# Mutating a helical minibinder against a Paenibacillus PepSY protein

The starting design is a 64-residue minibinder that lays two helices against a PepSY domain-containing protein from Paenibacillus, with the first helix supplying most of the interface.

Target sequence: MNHNQNEATANGSSDEVITKAKTTAVQYFKEKYNLDVEITKEEMMPSIVADKVNLEGYVVDHPEQTFKISVDFNTGETSNFVMNPELRKAIKGE

Starting binder sequence: SLSLETLAKIIYKIREDITALENEAADAEEKGDDETAKILKSRIDGLEDALKIAMAYFYAKKAQ

Folding the sequences together gives this model.
Amino acid sequence: MNHNQNEATANGSSDEVITKAKTTAVQYFKEKYNLDVEITKEEMMPSIVADKVNLEGYVVDHPEQTFKISVDFNTGETSNFVMNPELRKAIKGE
Amino acid sequence: SLSLETLAKIIYKIREDITALENEAADAEEKGDDETAKILKSRIDGLEDALKIAMAYFYAKKAQ
């Protein structure tokens, strides 16, 4: 049983959906490219027209290999992919 | 006045356009076309500024 009851933790829907989106993005890169990544920036899109979080990050041990990805936190759909040249080269076999 | 929904749609569109330009710039860099990449990055900077402005208006209006 967790002891989180003793913490003044804000479990707002925003933190929950950002965590869910980060998990989805990490899984995407692991499953599709066998890459371990770290998310460094999150930007919530205005939710009245979409359920998206924009994420930025890098490949673990290769911080020059950067990416951007959007995640729909309700469906898990990924979109708006950007990979910088260093990451593109790594994926193509360098 | 401009509705929150319309502001959100504008913000969404600007983000999509930035993504498209970022990918075009990366494509140009891969081909060694540094002049095209430089032009595209300058356009991206302008759209990033516009996005910041649109986001500021969205949240200011939402707070009213």
């Amino acid at each position: 049983m967790n002891h989180n009851q003793n913490e003044a933790t804000a479990n707002g829907s925003s933190d929950e959906v950002i965590t869910k989106a980060k998990t989805t993005a990490v899984q995407y890169f692991k499953e599709k490219y066998n890459l371990d990544v770290e998310i460094t920036k999150e930007e919530m899109m205005p939710s009245i027209v979409a359920d998206k979080v924009n994420l930025e990050g890098y490949v673990v041990d290769h911080p020059e290999q950067t990416f951007k990805i959007s995640v729909d936190f309700n469906t898990g759909e990924t979109s708006n992919f950007v990979m910088n040249p260093e990451l593109r080269k790594a994926i193509k076999g360098e | 006045s401009l509705s929150l929904e319309t502001l959100a749609k504008i913000i969404y569109k600007i983000r999509e356009d930035i993504t498209a330009l970022e990918n075009e710039a990366a494509d140009a860099e891969e081909k060694g076309d540094d002049e095209t990449a430089k032009i595209l990055k300058s356009r991206i900077d302008g759209l990033e500024d516009a996005l910041k402005i649109a986001m500021a208006y969205f949240y200011a209006k939402k707070a009213q």

The early turns of helix 1, together with part of helix 2, meet a largely hydrophobic target loop that includes Met45, Pro46, Ile48 and Val49. Helix 1 then runs past target Lys68 and Val82 and reaches Pro85 and Arg88. All structures and effects on binding described here come from structure prediction, not from experiments. Each variant is compared with the baseline, the best design up to that point.

## p.Leu4Pro

The calculation is indifferent to p.Leu4Pro. Leucine and proline alike only graze target Ile48, so there is little contact to lose. Proline is probably tolerated because the first turn of a helix does not need the backbone NH that it lacks. The baseline keeps Leu4.

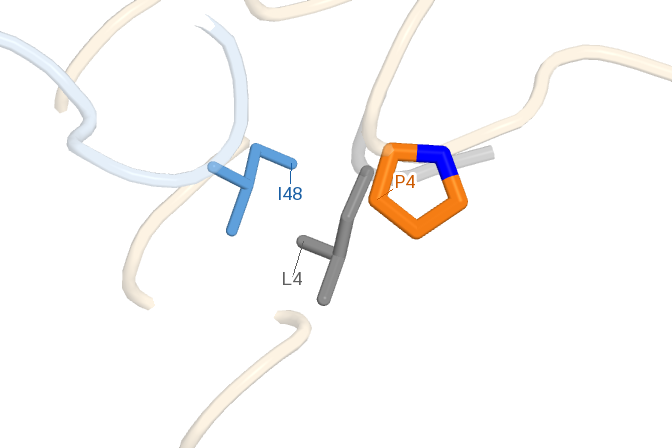
The p.Leu4Pro site beside target Ile48, with the old side chain in gray, the new one in orange and the target in blue. The close-ups each come from a single predicted structure, whose polar contacts are dashed; the discussion ignores those that don't recur across predictions.

## p.Phe58Gly

The mutation p.Phe58Gly is strongly disfavored. Phe58, on binder helix 2, rests against target Pro46 and Ile48, whereas the glycine variant cannot be placed reliably on the target. Glycine removes the ring that covers these nonpolar residues and may also loosen the helix.

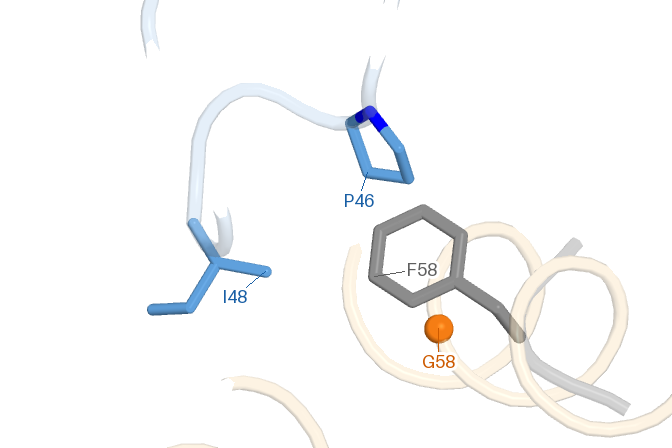
Binder mutation p.Phe58Gly with target Pro46 and Ile48.

## p.Tyr59Trp

The calculation favors p.Tyr59Trp. Tyr59 on helix 2 only brushes target Met44, but tryptophan settles against target Pro46. Elsewhere, binder Ile11 gains contact with target Met45, binder Met55 meets target Glu43, and binder Glu48 forms a salt bridge with target Lys68, while binder Arg15 loses its bridge to Glu43.

Aromatic faces pair well with proline rings, and the larger indole plausibly reaches a surface that tyrosine misses. This variant becomes the baseline.

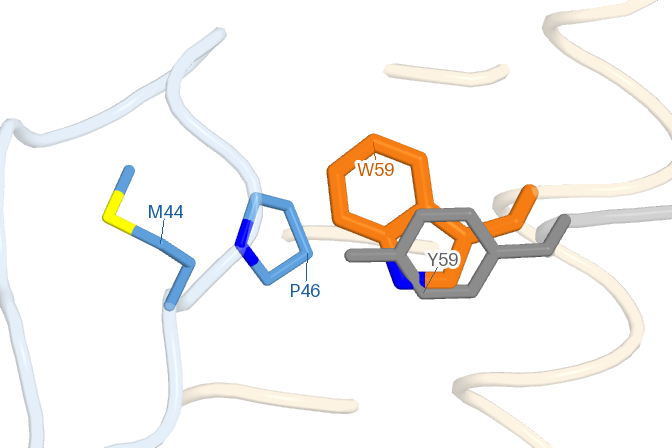
Binder mutation p.Tyr59Trp with target Met44 and Pro46.

## p.Ala26Tyr

Adding p.Ala26Tyr is favored by the calculation. In the baseline, Ala26 on helix 1 touches only target Pro85, while tyrosine lies along Val82, Met83, Asn84 and Pro85. Binder Glu30 also gains contact with Pro85, and the bridge from binder Arg15 to target Glu43 returns.

The likely benefit is that a broad ring covers a stretch of loop that a methyl group cannot span. Tyr26 joins Trp59 in the baseline.

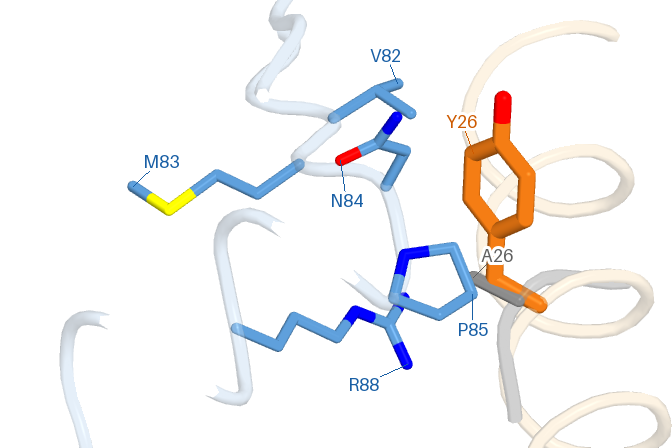
Binder mutation p.Ala26Tyr with target Val82 through Pro85 and Arg88.

## p.Asp27Leu

The p.Asp27Leu variant is disfavored. Asp27 on helix 1 forms a salt bridge with target Arg88, which leucine hardly contacts. Binder Asn23 also loses its hydrogen bond to Arg88, suggesting that the aspartate helps hold the arginine where other polar groups can reach it. Asp27 stays.

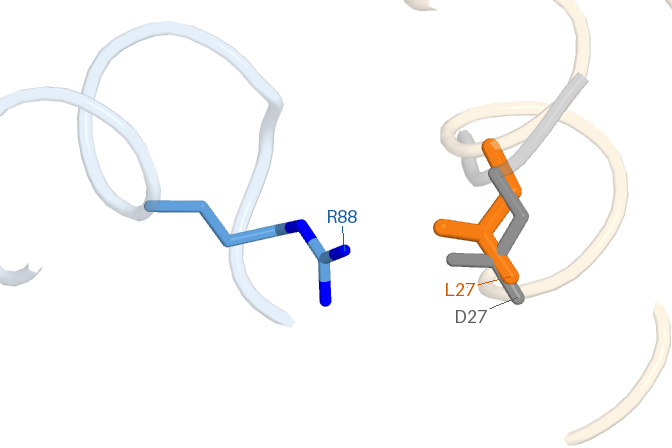
Binder mutation p.Asp27Leu with target Arg88.

## p.Lys9Phe

The calculation heavily disfavors p.Lys9Phe. Lys9 on helix 1 leans on target Val49, presumably through its flexible hydrocarbon stem, and phenylalanine keeps only a glancing contact. Target Ile48 trades binder Ala8 for Glu5, and binder Tyr12 loses both its packing and its hydrogen bond with target Pro46. Although hydrophobic, the rigid ring seems to disturb how the helix sits on the loop.

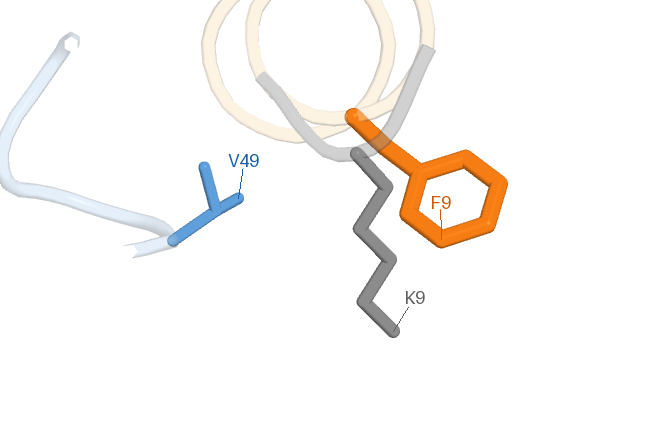
Binder mutation p.Lys9Phe with target Val49.

## p.Tyr12Met

The p.Tyr12Met variant is disfavored by a wide margin. In the baseline, Tyr12 on helix 1 nestles among target Met45, Pro46, Val49, Ala50 and Lys52, and hydrogen bonds to the backbone of Pro46 and Ala50. Methionine retains only the contacts with Val49 and Ala50, and binder Ile11 and Arg15 both lose touch with target Met45. A flexible chain apparently cannot replace a ring that fills the site and presents a hydroxyl to its backbone.

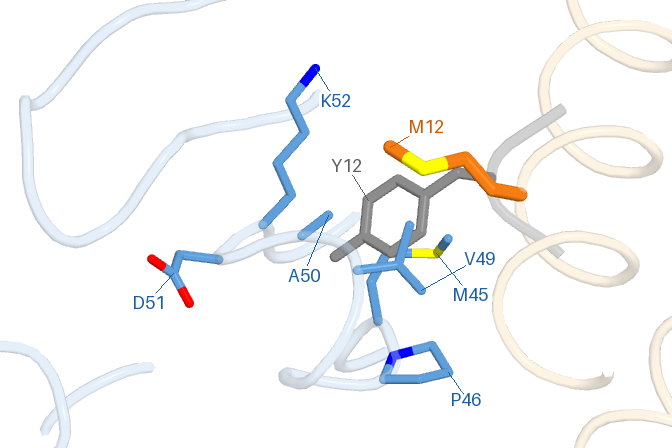
Binder mutation p.Tyr12Met with target Met45, Pro46 and Val49 through Lys52.

## p.Tyr12Leu

At the same position, p.Tyr12Leu is also strongly disfavored. Leucine reaches target Met45 and Val49 but gives up Pro46, Ala50, Lys52 and the hydrogen bonds. Hydrophobicity alone therefore appears insufficient, although neither replacement separates the value of the ring from that of its hydroxyl. The baseline retains Tyr12.

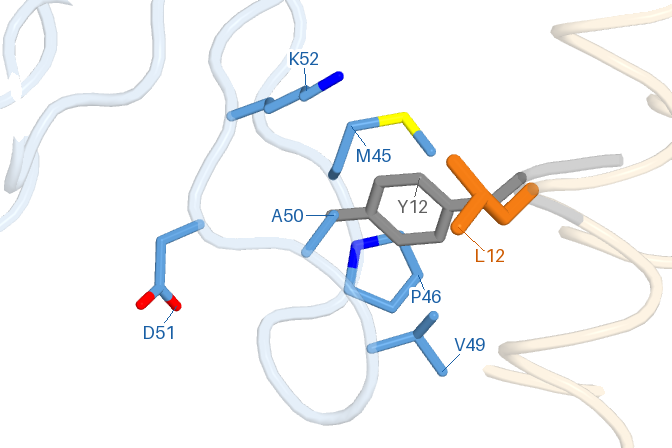
Binder mutation p.Tyr12Leu with target Met45, Pro46 and Val49 through Lys52.

## p.Asp27Glu

The calculation disfavors p.Asp27Glu. Glutamate preserves the negative charge, yet the salt bridge with target Arg88 dwindles to a marginal contact. As with leucine, binder Ala8 parts from target Ile48 and binder Glu29 from target Pro85. Taken together, the two variants suggest that this position needs both the charge and the short reach of aspartate.

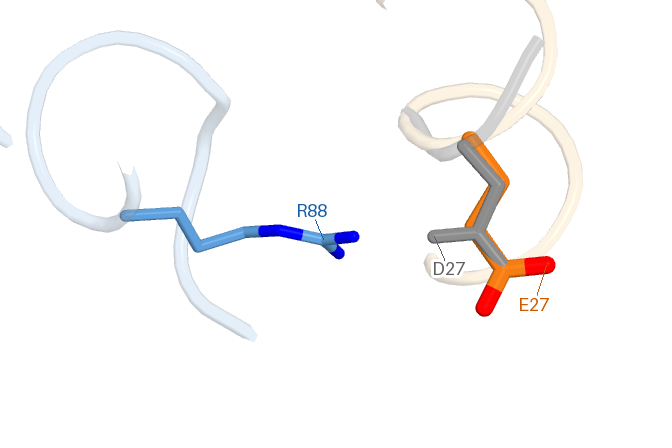
Binder mutation p.Asp27Glu with target Arg88.

## p.Glu22Lys

The charge reversal p.Glu22Lys is sharply disfavored. Glu22 on helix 1 lies against target Lys68 and Val82 and forms a salt bridge with the lysine. After the mutation, the prediction finds no dependable arrangement of the complex. Replacing an attraction with a repulsion next to Lys68 is the probable cause.

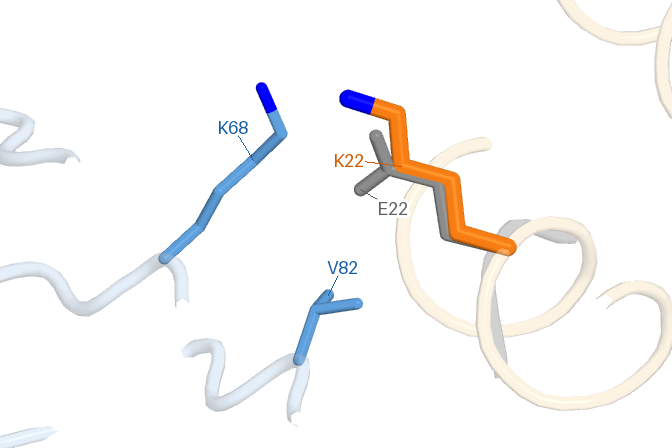
Binder mutation p.Glu22Lys with target Lys68 and Val82.

## p.Tyr26Pro

The calculation strongly disfavors p.Tyr26Pro. Proline gives up the tyrosine's contacts with target Val82 through Pro85 and touches Arg88 instead. Binder Asn23 loses its hydrogen bond to Arg88, and binder Arg15 its bridge to target Glu43. Unlike binder position 4, this site lies well into the helix, so proline probably distorts the backbone as well as removing the aromatic ring.

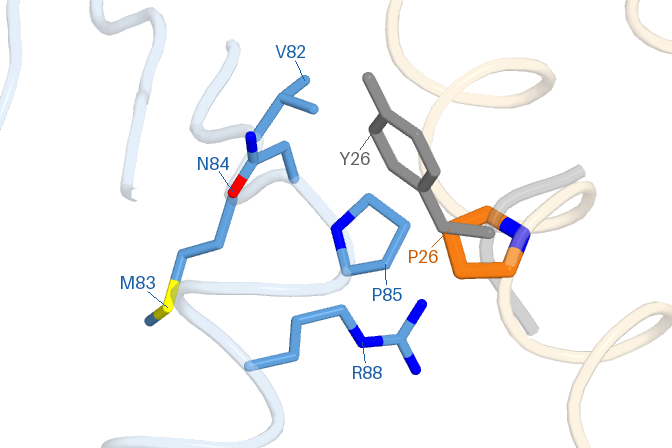
Binder mutation p.Tyr26Pro with target Val82 through Pro85 and Arg88.

## p.Trp59Ile

On helix 2, p.Trp59Ile is disfavored. Trp59 spans target Met44, Met45 and Pro46 in the current baseline, whereas isoleucine finds no consistent partner, and binder Ile11 loses its contact with Met45. With tryptophan preferred over both tyrosine and isoleucine, reach and a broad flat surface seem to be what count.

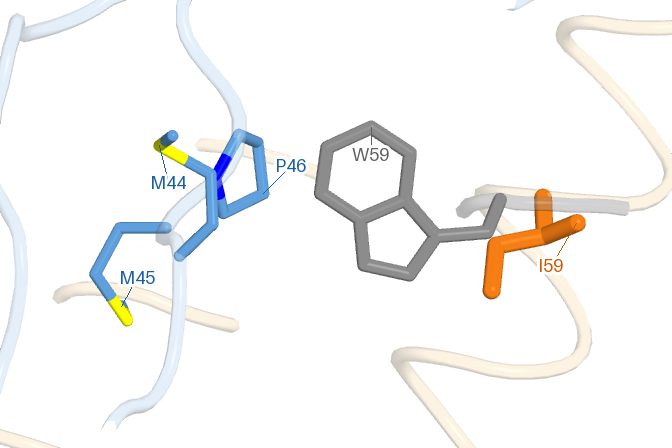
Binder mutation p.Trp59Ile with target Met44, Met45 and Pro46.

## p.Ile11Lys

The mutation p.Ile11Lys is heavily disfavored by the calculation. Ile11 on helix 1 sits against target Met45 and Pro46, and the lysine variant yields no trustworthy binding geometry. A reasonable inference is that this nonpolar patch cannot repay the cost of drawing a charged group out of water.

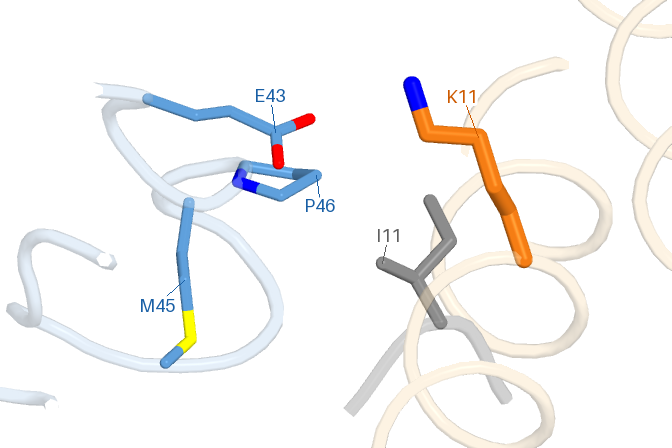
Binder mutation p.Ile11Lys with target Glu43, Met45 and Pro46.

## p.Tyr26Asp

The calculation disfavors p.Tyr26Asp. Of the target residues that tyrosine covers, aspartate reaches only Pro85, much as alanine does. It makes no salt bridge with nearby target Arg88, so its charge appears to offer little in return for the lost surface. Tyr26 remains in the baseline.

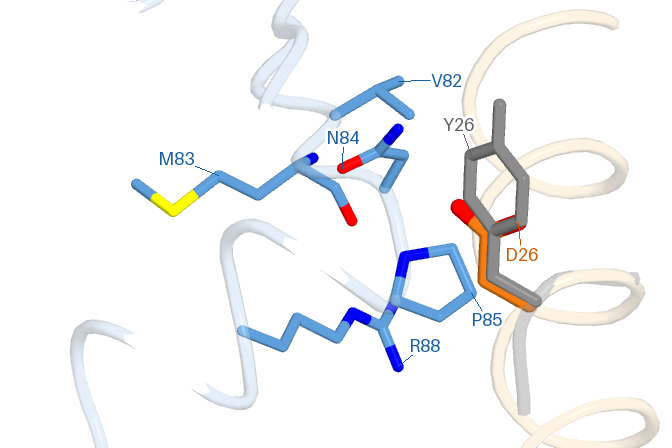
Binder mutation p.Tyr26Asp with target Val82 through Pro85 and Arg88.

## p.Arg15Tyr

The p.Arg15Tyr variant is favored by the calculation. Arg15 on helix 1 contacts target Met45 and bridges to Glu43, but it also lies near the positive charge of target Lys68. Tyrosine keeps Met45 and adds target Asn54 and Asn80, while binder Glu29 loses contact with target Pro85.

Broader packing and relief from repulsion probably outweigh the lost salt bridge, though their shares cannot be separated. Tyr15 is carried forward with Tyr26 and Trp59.

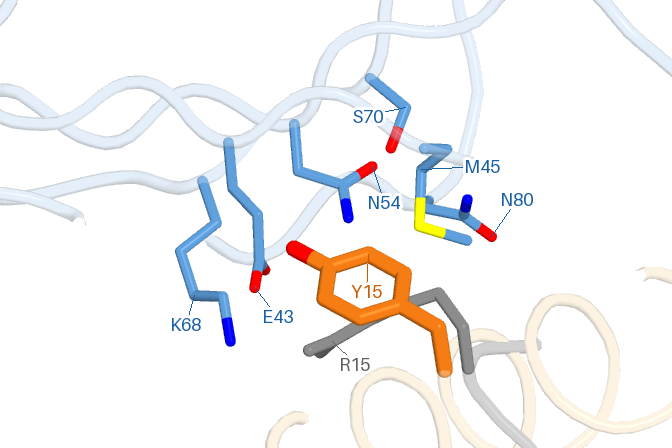
Binder mutation p.Arg15Tyr with target Glu43, Met45, Asn54, Lys68, Ser70 and Asn80.

## p.Glu5Arg

The charge reversal p.Glu5Arg is neither favored nor disfavored. Glu5, near the start of helix 1, skims target Ile48 and Val49, and arginine makes fuller contact with both. The contacts do not explain why this brings no predicted gain, and the baseline keeps Glu5.

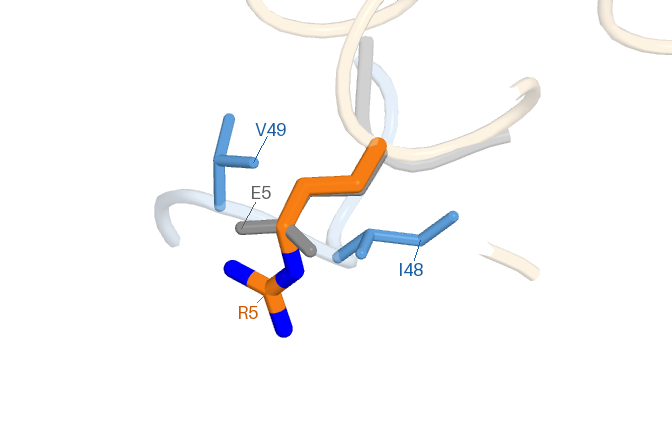
Binder mutation p.Glu5Arg with target Ile48 and Val49.

## p.Tyr26Lys

The calculation disfavors p.Tyr26Lys by a large margin. With lysine replacing the ring that lies along target Val82 through Pro85, the binder has no well-defined position on the target. Lost packing may be compounded by repulsion from target Arg88, which would fit the milder penalty for aspartate.

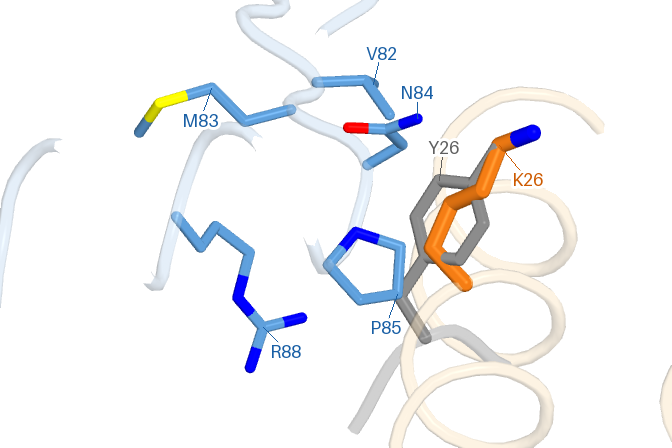
Binder mutation p.Tyr26Lys with target Val82 through Pro85 and Arg88.

## p.Arg15Tyr + p.Ala26Tyr + p.Tyr59Trp

The best design overall carries p.Arg15Tyr + p.Ala26Tyr + p.Tyr59Trp. The calculation strongly favors it over the starting design and predicts its interface with confidence.

Final binder sequence: SLSLETLAKIIYKIYEDITALENEAYDAEEKGDDETAKILKSRIDGLEDALKIAMAYFWAKKAQ

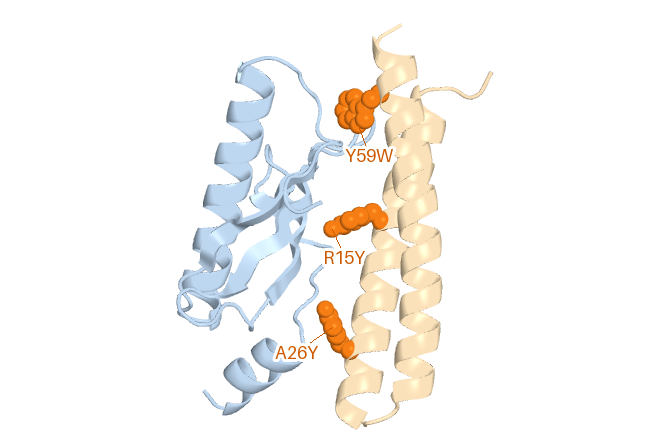
The whole final complex, with the target in pale blue, the binder in pale orange and the mutated side chains as orange spheres.

## What this target wants from a binder

Around the target loop from Met45 to Ala50, the predictions favor closely fitted nonpolar and aromatic side chains: binder Ile11, Phe58 and Trp59 against Pro46, and Tyr12 providing both packing and hydrogen bonds to the loop backbone. Beside target Val49, binder Lys9 is preferred to phenylalanine.

Farther along helix 1, they favor tyrosine at binder position 15, facing target Met45, Asn54 and Asn80, and at position 26, covering target Val82 through Pro85. The target's basic residues are best met by acids, with binder Glu22 at Lys68 and the shorter Asp27 at Arg88. Binder Asn23 and Glu30 also engage Arg88 in the model, although no variant tests them directly.

Binder positions 4 and 5 tolerate the replacements tried without predicted benefit. The predictions argue against lysine at positions 11, 22 and 26, proline at 26, a longer or nonpolar side chain at 27, and loss of the aromatic rings at 12, 26, 58 and 59.